# A minibinder for a CGNR zinc finger protein

An aspartate, flanked by a proline and a cysteine, sat in a loop at one side of the binding site on this CGNR zinc finger domain-containing protein. A loop of small, nonpolar residues and a partly acidic helix formed much of the rest. A 94-residue minibinder faced this surface with its second and third helices.

Target sequence: MSVTEDRLLAVLNSAPVVAGAIVETLDDPKLVAVRDELHSVIRGEAEAGILARHLEGVHQTPVFTPEGLGWEVRAPAAAKEAAEIVLEWARVTRELPGRLRPCANPDCNKFLIDHSKPNTARWCSMSDCGNRMKARRHYARRVIGHVSDEAAKRSV

Starting binder: SMSDDEILREILRLLRRLARRHPDDAKLFSAYRSQKLFYRKYRRNVEQGLKEDFRFGGEQALKTLEKFYPHFPEEAHPDLDEVMRLLREFIRQQ

A model of the two together, with the target as the first chain:
């Protein structure tokens, strides 16, 4: 995963759920705004056009580096990081269609980019939500089975 | 006096109304979604008979609203003031 893609995910995941509550970890109102807008766009709750304001006055200029042709983002200093986040989201959407999605855990506020061939990953990570949802399924099966056994016993 | 459940439901009602009135404001929608997640956790806890501390979550919600208050539309401030009052009452009851 590229360093730039890692930064997009870090911003997307900067408001994690802790003890049932969303915790805000960002201080910059521009980054909070772009993150919250991206949350809505990725979830299909808003059109991507709402992101356009973060690109006002922003240009990409080709530059040669020792590694070859690269691109430099030119933006007002206060707007540069928000613009770079939108540009990386646009790149991910274009180059990795259908791979950026919210975690399938309804109690989670995190996102994932699935680089695997099947493109069927459901969880932001196995350590955060995959194991939690696995444990929840095992508990539910044991509780449902136990309640059914007790109900049958009482109805005798 | 209002129960915890009544307080949280009123907060959700006010935030939903604000988000509907300001459909272009992602921060208001995020505030509403955040409180939906919190209320769902609260309801699950009550239904399972678990004792969990909800003071932390109330304080986080209040802190976030206070921090970003100037960045919400001015027209939203009366309802946000009521949401914050209700959050303080919820926190006090924990």

All structures and effects described here came from a predictive model, and none was measured. Each variant was compared with the best design so far, called the template. All mutations were in the binder.

## Helix 2 and the edges of the site

F29K made predicted binding no different, and the template stayed. Phe29, in binder helix 2, had rested against target Glu45. Lysine hydrogen-bonded to that residue's backbone instead, apparently an even exchange.

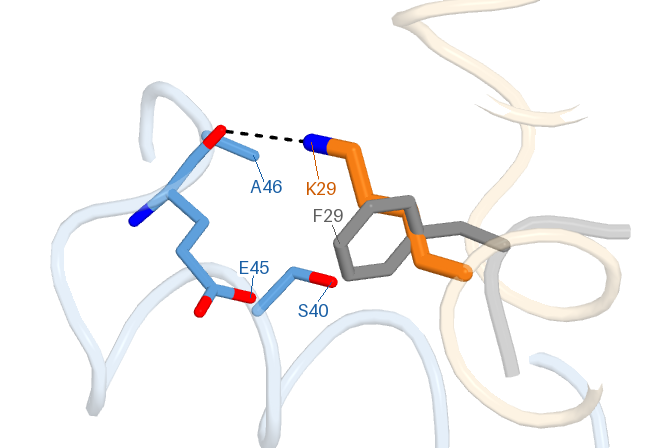
F29K near target Ser40, Glu45 and Ala46, with the old side chain gray, the new one orange and target residues blue. The close-ups each come from a single predicted structure, whose polar contacts are dashed; the description keeps to bonds found in a majority of the models.

Predicted affinity following R44G and E52Y turned out far lower, with no reliable binding orientation. Binder Arg44 had formed a salt bridge with target Asp107, while Glu52 lay in a binder loop without lasting target contact. Glycine may have loosened helix 2, but the two effects could not be separated.

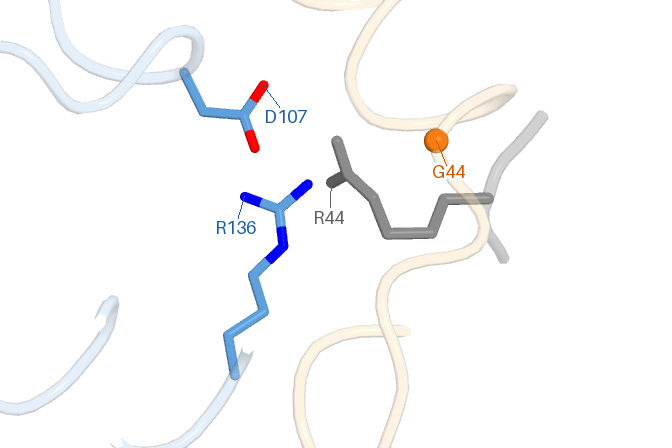
R44G with target Asp107 and Arg136.

In the K41E and F68L variant, the modelled interaction was strongly disfavoured, and the binder shifted. Glu41 still touched target Gly20, as lysine had, but brought negative charge near Asp107. In helix 3, Phe68 had covered target Glu24, Pro29 and Val32, whereas leucine reached only Val32. Repulsion, lost packing or both could have been responsible.

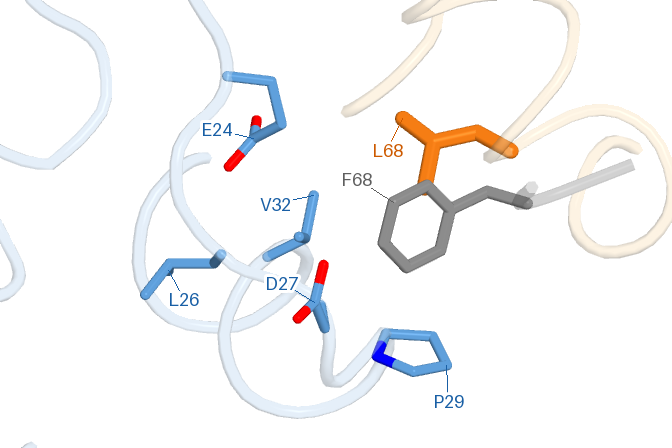
F68L among target Glu24, Pro29 and Val32.

When F29N was applied, predicted binding weakened. Unlike phenylalanine or lysine, the short, polar asparagine made no stable target contact, and binder Ser30 lost its hydrogen bond to target Asp36. Asparagine's poor helix propensity may have contributed.

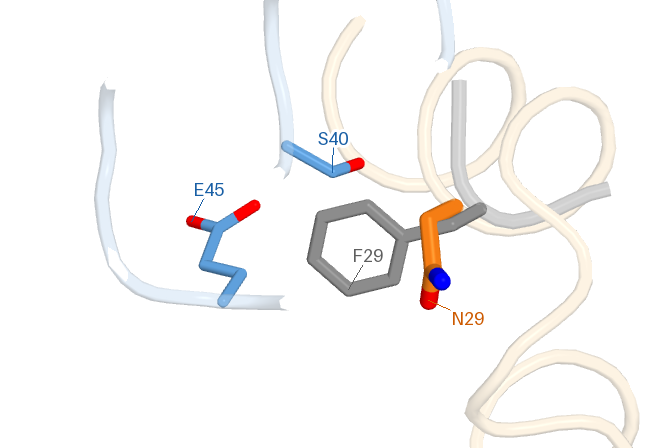
F29N near target Ser40 and Glu45.

With R33Y and L37H, the binder ranked far below the template in predicted binding. In mid-helix 2, Arg33 had hydrogen-bonded to target Asn109; tyrosine engaged Asp36 and His39 instead. His37 kept leucine's contact with target Ile22 but not with Asp107, and binder Arg40 lost its bonds to Pro106 and Asp107. Together, the mutations seemed to release the aspartate loop.

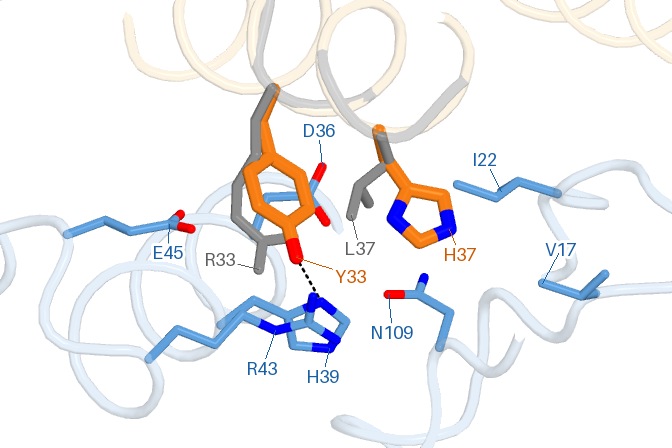
R33Y and L37H near target Ile22, His39 and Asn109, with the old binder overlaid on the new pose.

## Beside the target's Gly20 loop

For K41L, the prediction was much worse binding. Leucine kept the contact of binder Lys41 with target Gly20 and also pressed against Asp107, while binder Phe56 moved from target Val18 to Ala21. Replacing a positive charge with hydrocarbon against a carboxylate was plausibly costly.

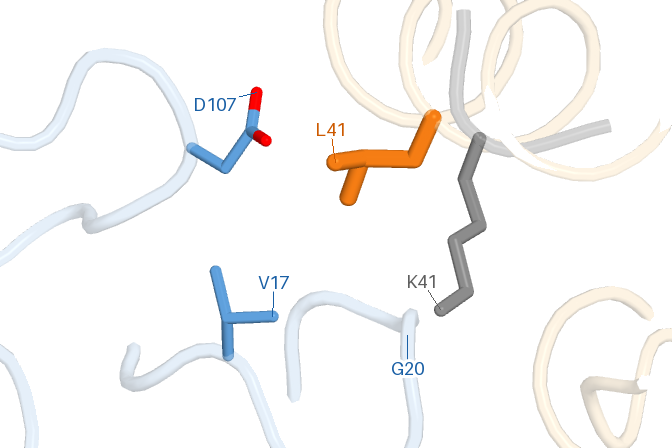
K41L with target Val17, Gly20 and Asp107.

K41Y made predicted binding stronger, and this variant became the template. Tyrosine lay against target Ala19 as well as Gly20, and binder Leu37 and Gln60 gained contacts with Val17 and Ala21 of the same loop. A flat ring probably suited the backbone exposed by these small residues, without crowding Asp107 as leucine and glutamate had.

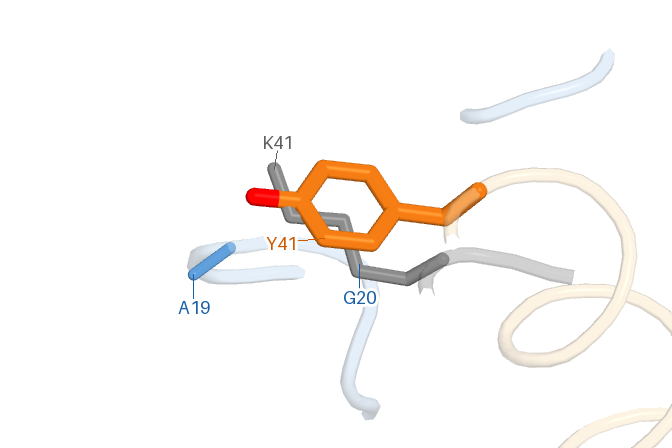
K41Y with target Ala19 and Gly20.

## The polar rim

Predicted affinity following R44T and L50R was essentially unchanged, and neither was kept. Binder loop position 50 had no steady target contact with either side chain. Threonine gave up the salt bridge from Arg44 to Asp107, but also removed a positive charge near target Arg136. The bridge therefore looked dispensable here, suggesting that its loss alone did not explain the earlier glycine variant.

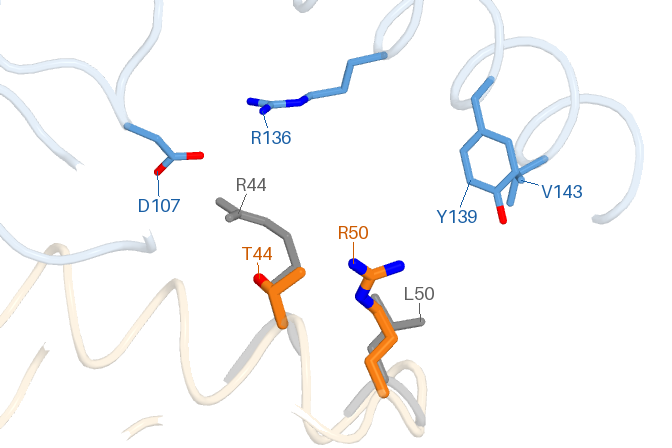
R44T and L50R with target Asp107, Arg136 and Tyr139.

In the K67R variant, the modelled interaction was about the same, so lysine stayed. In helix 3, Lys67 had bonded to the backbone of target Leu26 and formed a salt bridge with Asp27. Arginine hydrogen-bonded to the backbone of both, apparently serving equally well.

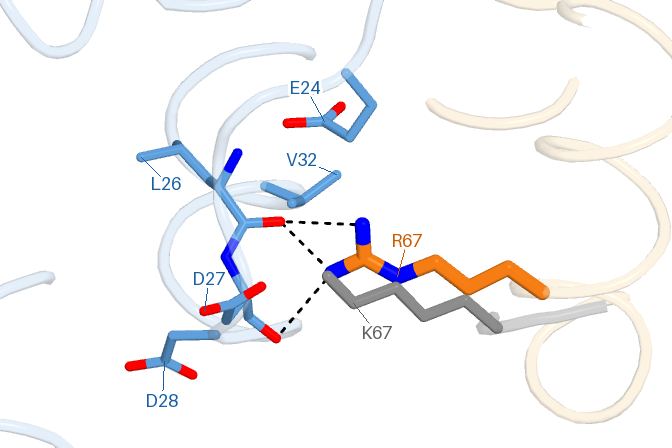
K67R near target Leu26 and Asp27.

When A26S was applied, predicted binding persisted with little change, and alanine was retained. Binder Ala26 had touched target Asp36 and Glu37; serine touched only Asp36. Nearby, binder Ser30 regained a hydrogen bond to Asp36 while Lys27 lost its salt bridge to it, changes that may have cancelled.

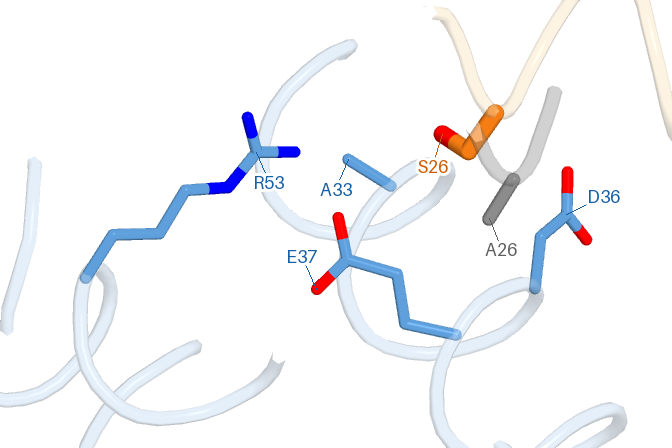
A26S with target Asp36 and Glu37.

## The packing faces of helices 2 and 3

With L37R and K67R, the binder ranked far below the template in predicted binding. Arg67 preserved lysine's bonds to target Leu26 and Asp27, and this mutation had been neutral alone, which implicated L37R. Leu37 had nestled among target Val17, Gly20 and Asp107. Arginine left Gly20 and reached Asn109, placing its charge near target Arg43, where repulsion probably outweighed any attraction to Asp107.

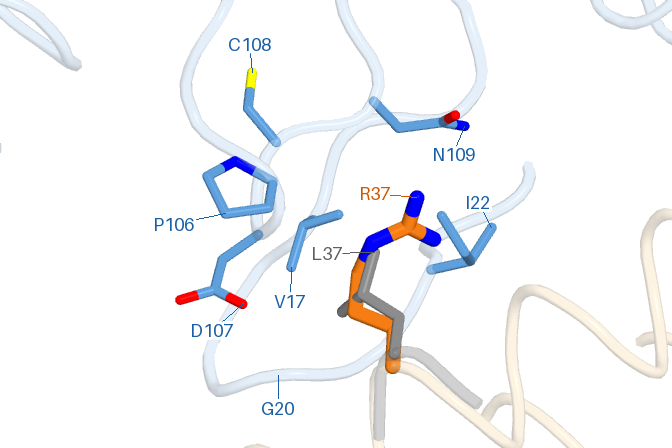
L37R among target Val17, Asp107 and Asn109.

For F68Y, the prediction was worse binding. Binder Phe68 had packed against target Glu24 and Val32, but tyrosine only grazed Val32, and neighbouring Lys67 lost its salt bridge to Asp27. The added hydroxyl seemed to prevent the ring from settling.

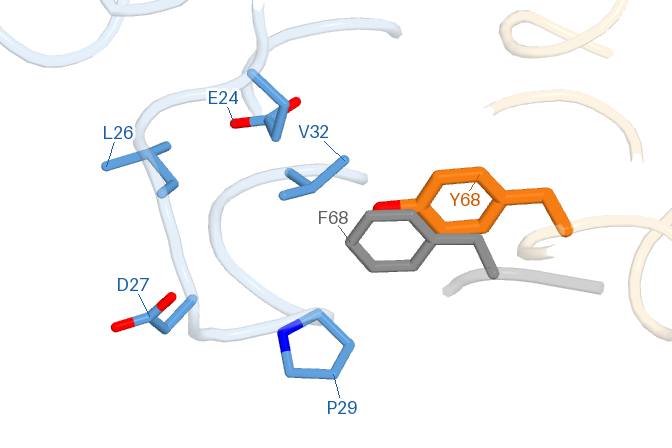
F68Y near target Glu24, Asp27 and Val32.

S34A with L37I made predicted binding stronger, and both entered the template. Ala34 touched target Ile22, as serine had, while Ile37 kept leucine's contacts with Val17 and Asp107 but not Gly20. Binder Ser30 again bonded to Asp36, and Arg33 gained a hydrogen bond to the Cys108 backbone. Alanine favours helices and suits a nonpolar neighbour, and isoleucine may have fitted better, but neither was tested alone.

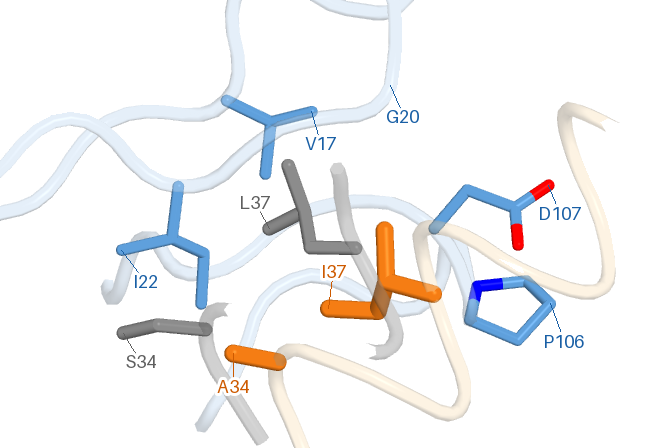
S34A and L37I with target Val17, Ile22 and Asp107.

## The flanks of the site

Predicted affinity following F29V and G49D was roughly unchanged, so the template stayed. Binder Phe29 by now only brushed target Ser40, and valine lightly touched Ser40 and Glu45. Binder loop position 49 made no lasting target contact before or after, so there was apparently little to lose.

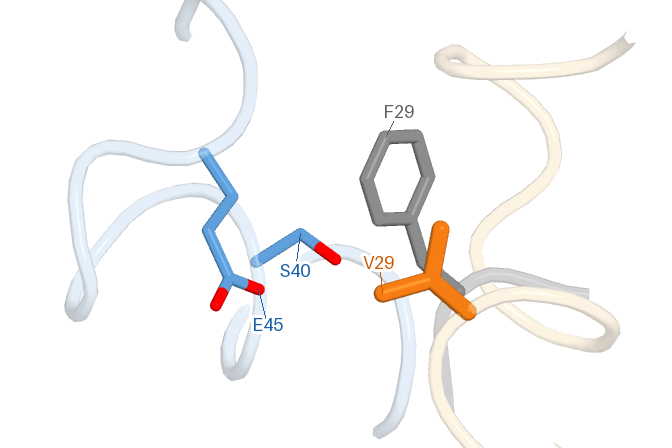
F29V near target Ser40 and Glu45.

In the T64H variant, the modelled interaction was largely unaffected, and the mutation was not kept. Thr64, in binder helix 3, had scarcely reached target Glu24, whereas histidine packed against it and formed a hydrogen bond. The added contact brought no clear gain, perhaps because water competes well for such a carboxylate.

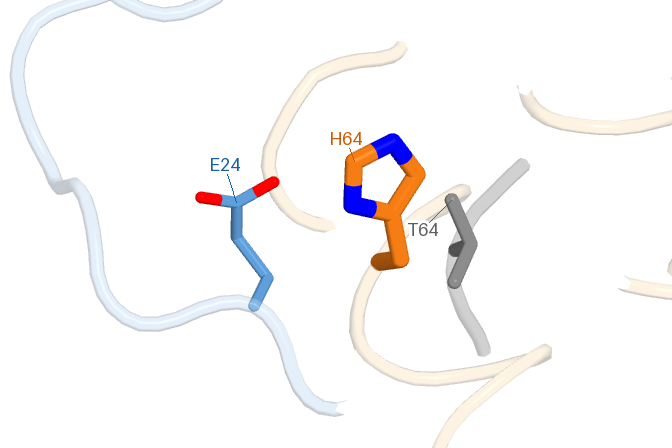
T64H with target Glu24.

## The interface as a whole

The best design carried S34A, L37I and K41Y. It was predicted to bind better than the starting binder, with a confidently modelled interface.

Final binder: SMSDDEILREILRLLRRLARRHPDDAKLFSAYRAQKIFYRYYRRNVEQGLKEDFRFGGEQALKTLEKFYPHFPEEAHPDLDEVMRLLREFIRQQ

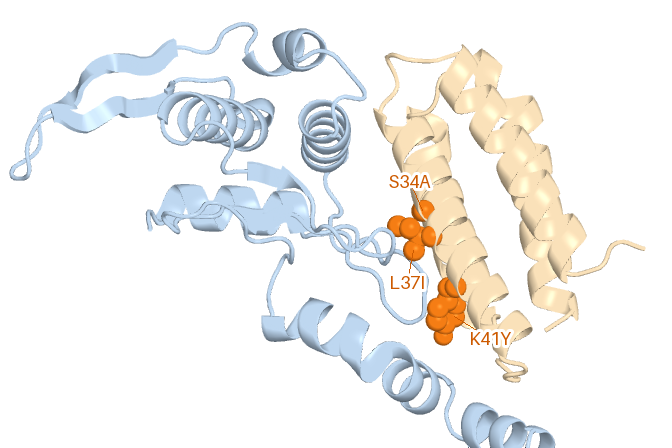
The final complex, with the target pale blue, the binder pale orange and the side chains changed from the start as orange spheres.

The predictions favoured a binder whose helix 2 joined the target's Gly20 and Asp107 loops. This meant tyrosine at binder position 41 over Ala19 and Gly20, a branched aliphatic residue at 37 against Val17, and a small residue at 34 beside Ile22. Binder Arg33 and Arg40 supplied polar bonds to the target loop from Pro106 to Asn109, although neither was mutated alone.

On helix 3, the predictions favoured phenylalanine at 68 against target Val32 and either lysine or arginine at 67 beside Asp27. Binder Phe56 and Gln60, never varied, covered target Ala21 and Val23. Positions 26 and 64 tolerated the changes tried, as did 29 apart from asparagine.

Besides that asparagine, the clearest residues to avoid were leucine at 41, arginine at 37 and tyrosine at 68. Glycine at 44, glutamate at 41, tyrosine at 33 or 52, histidine at 37 and leucine at 68 remained suspect, having appeared only in pairs predicted to bind poorly.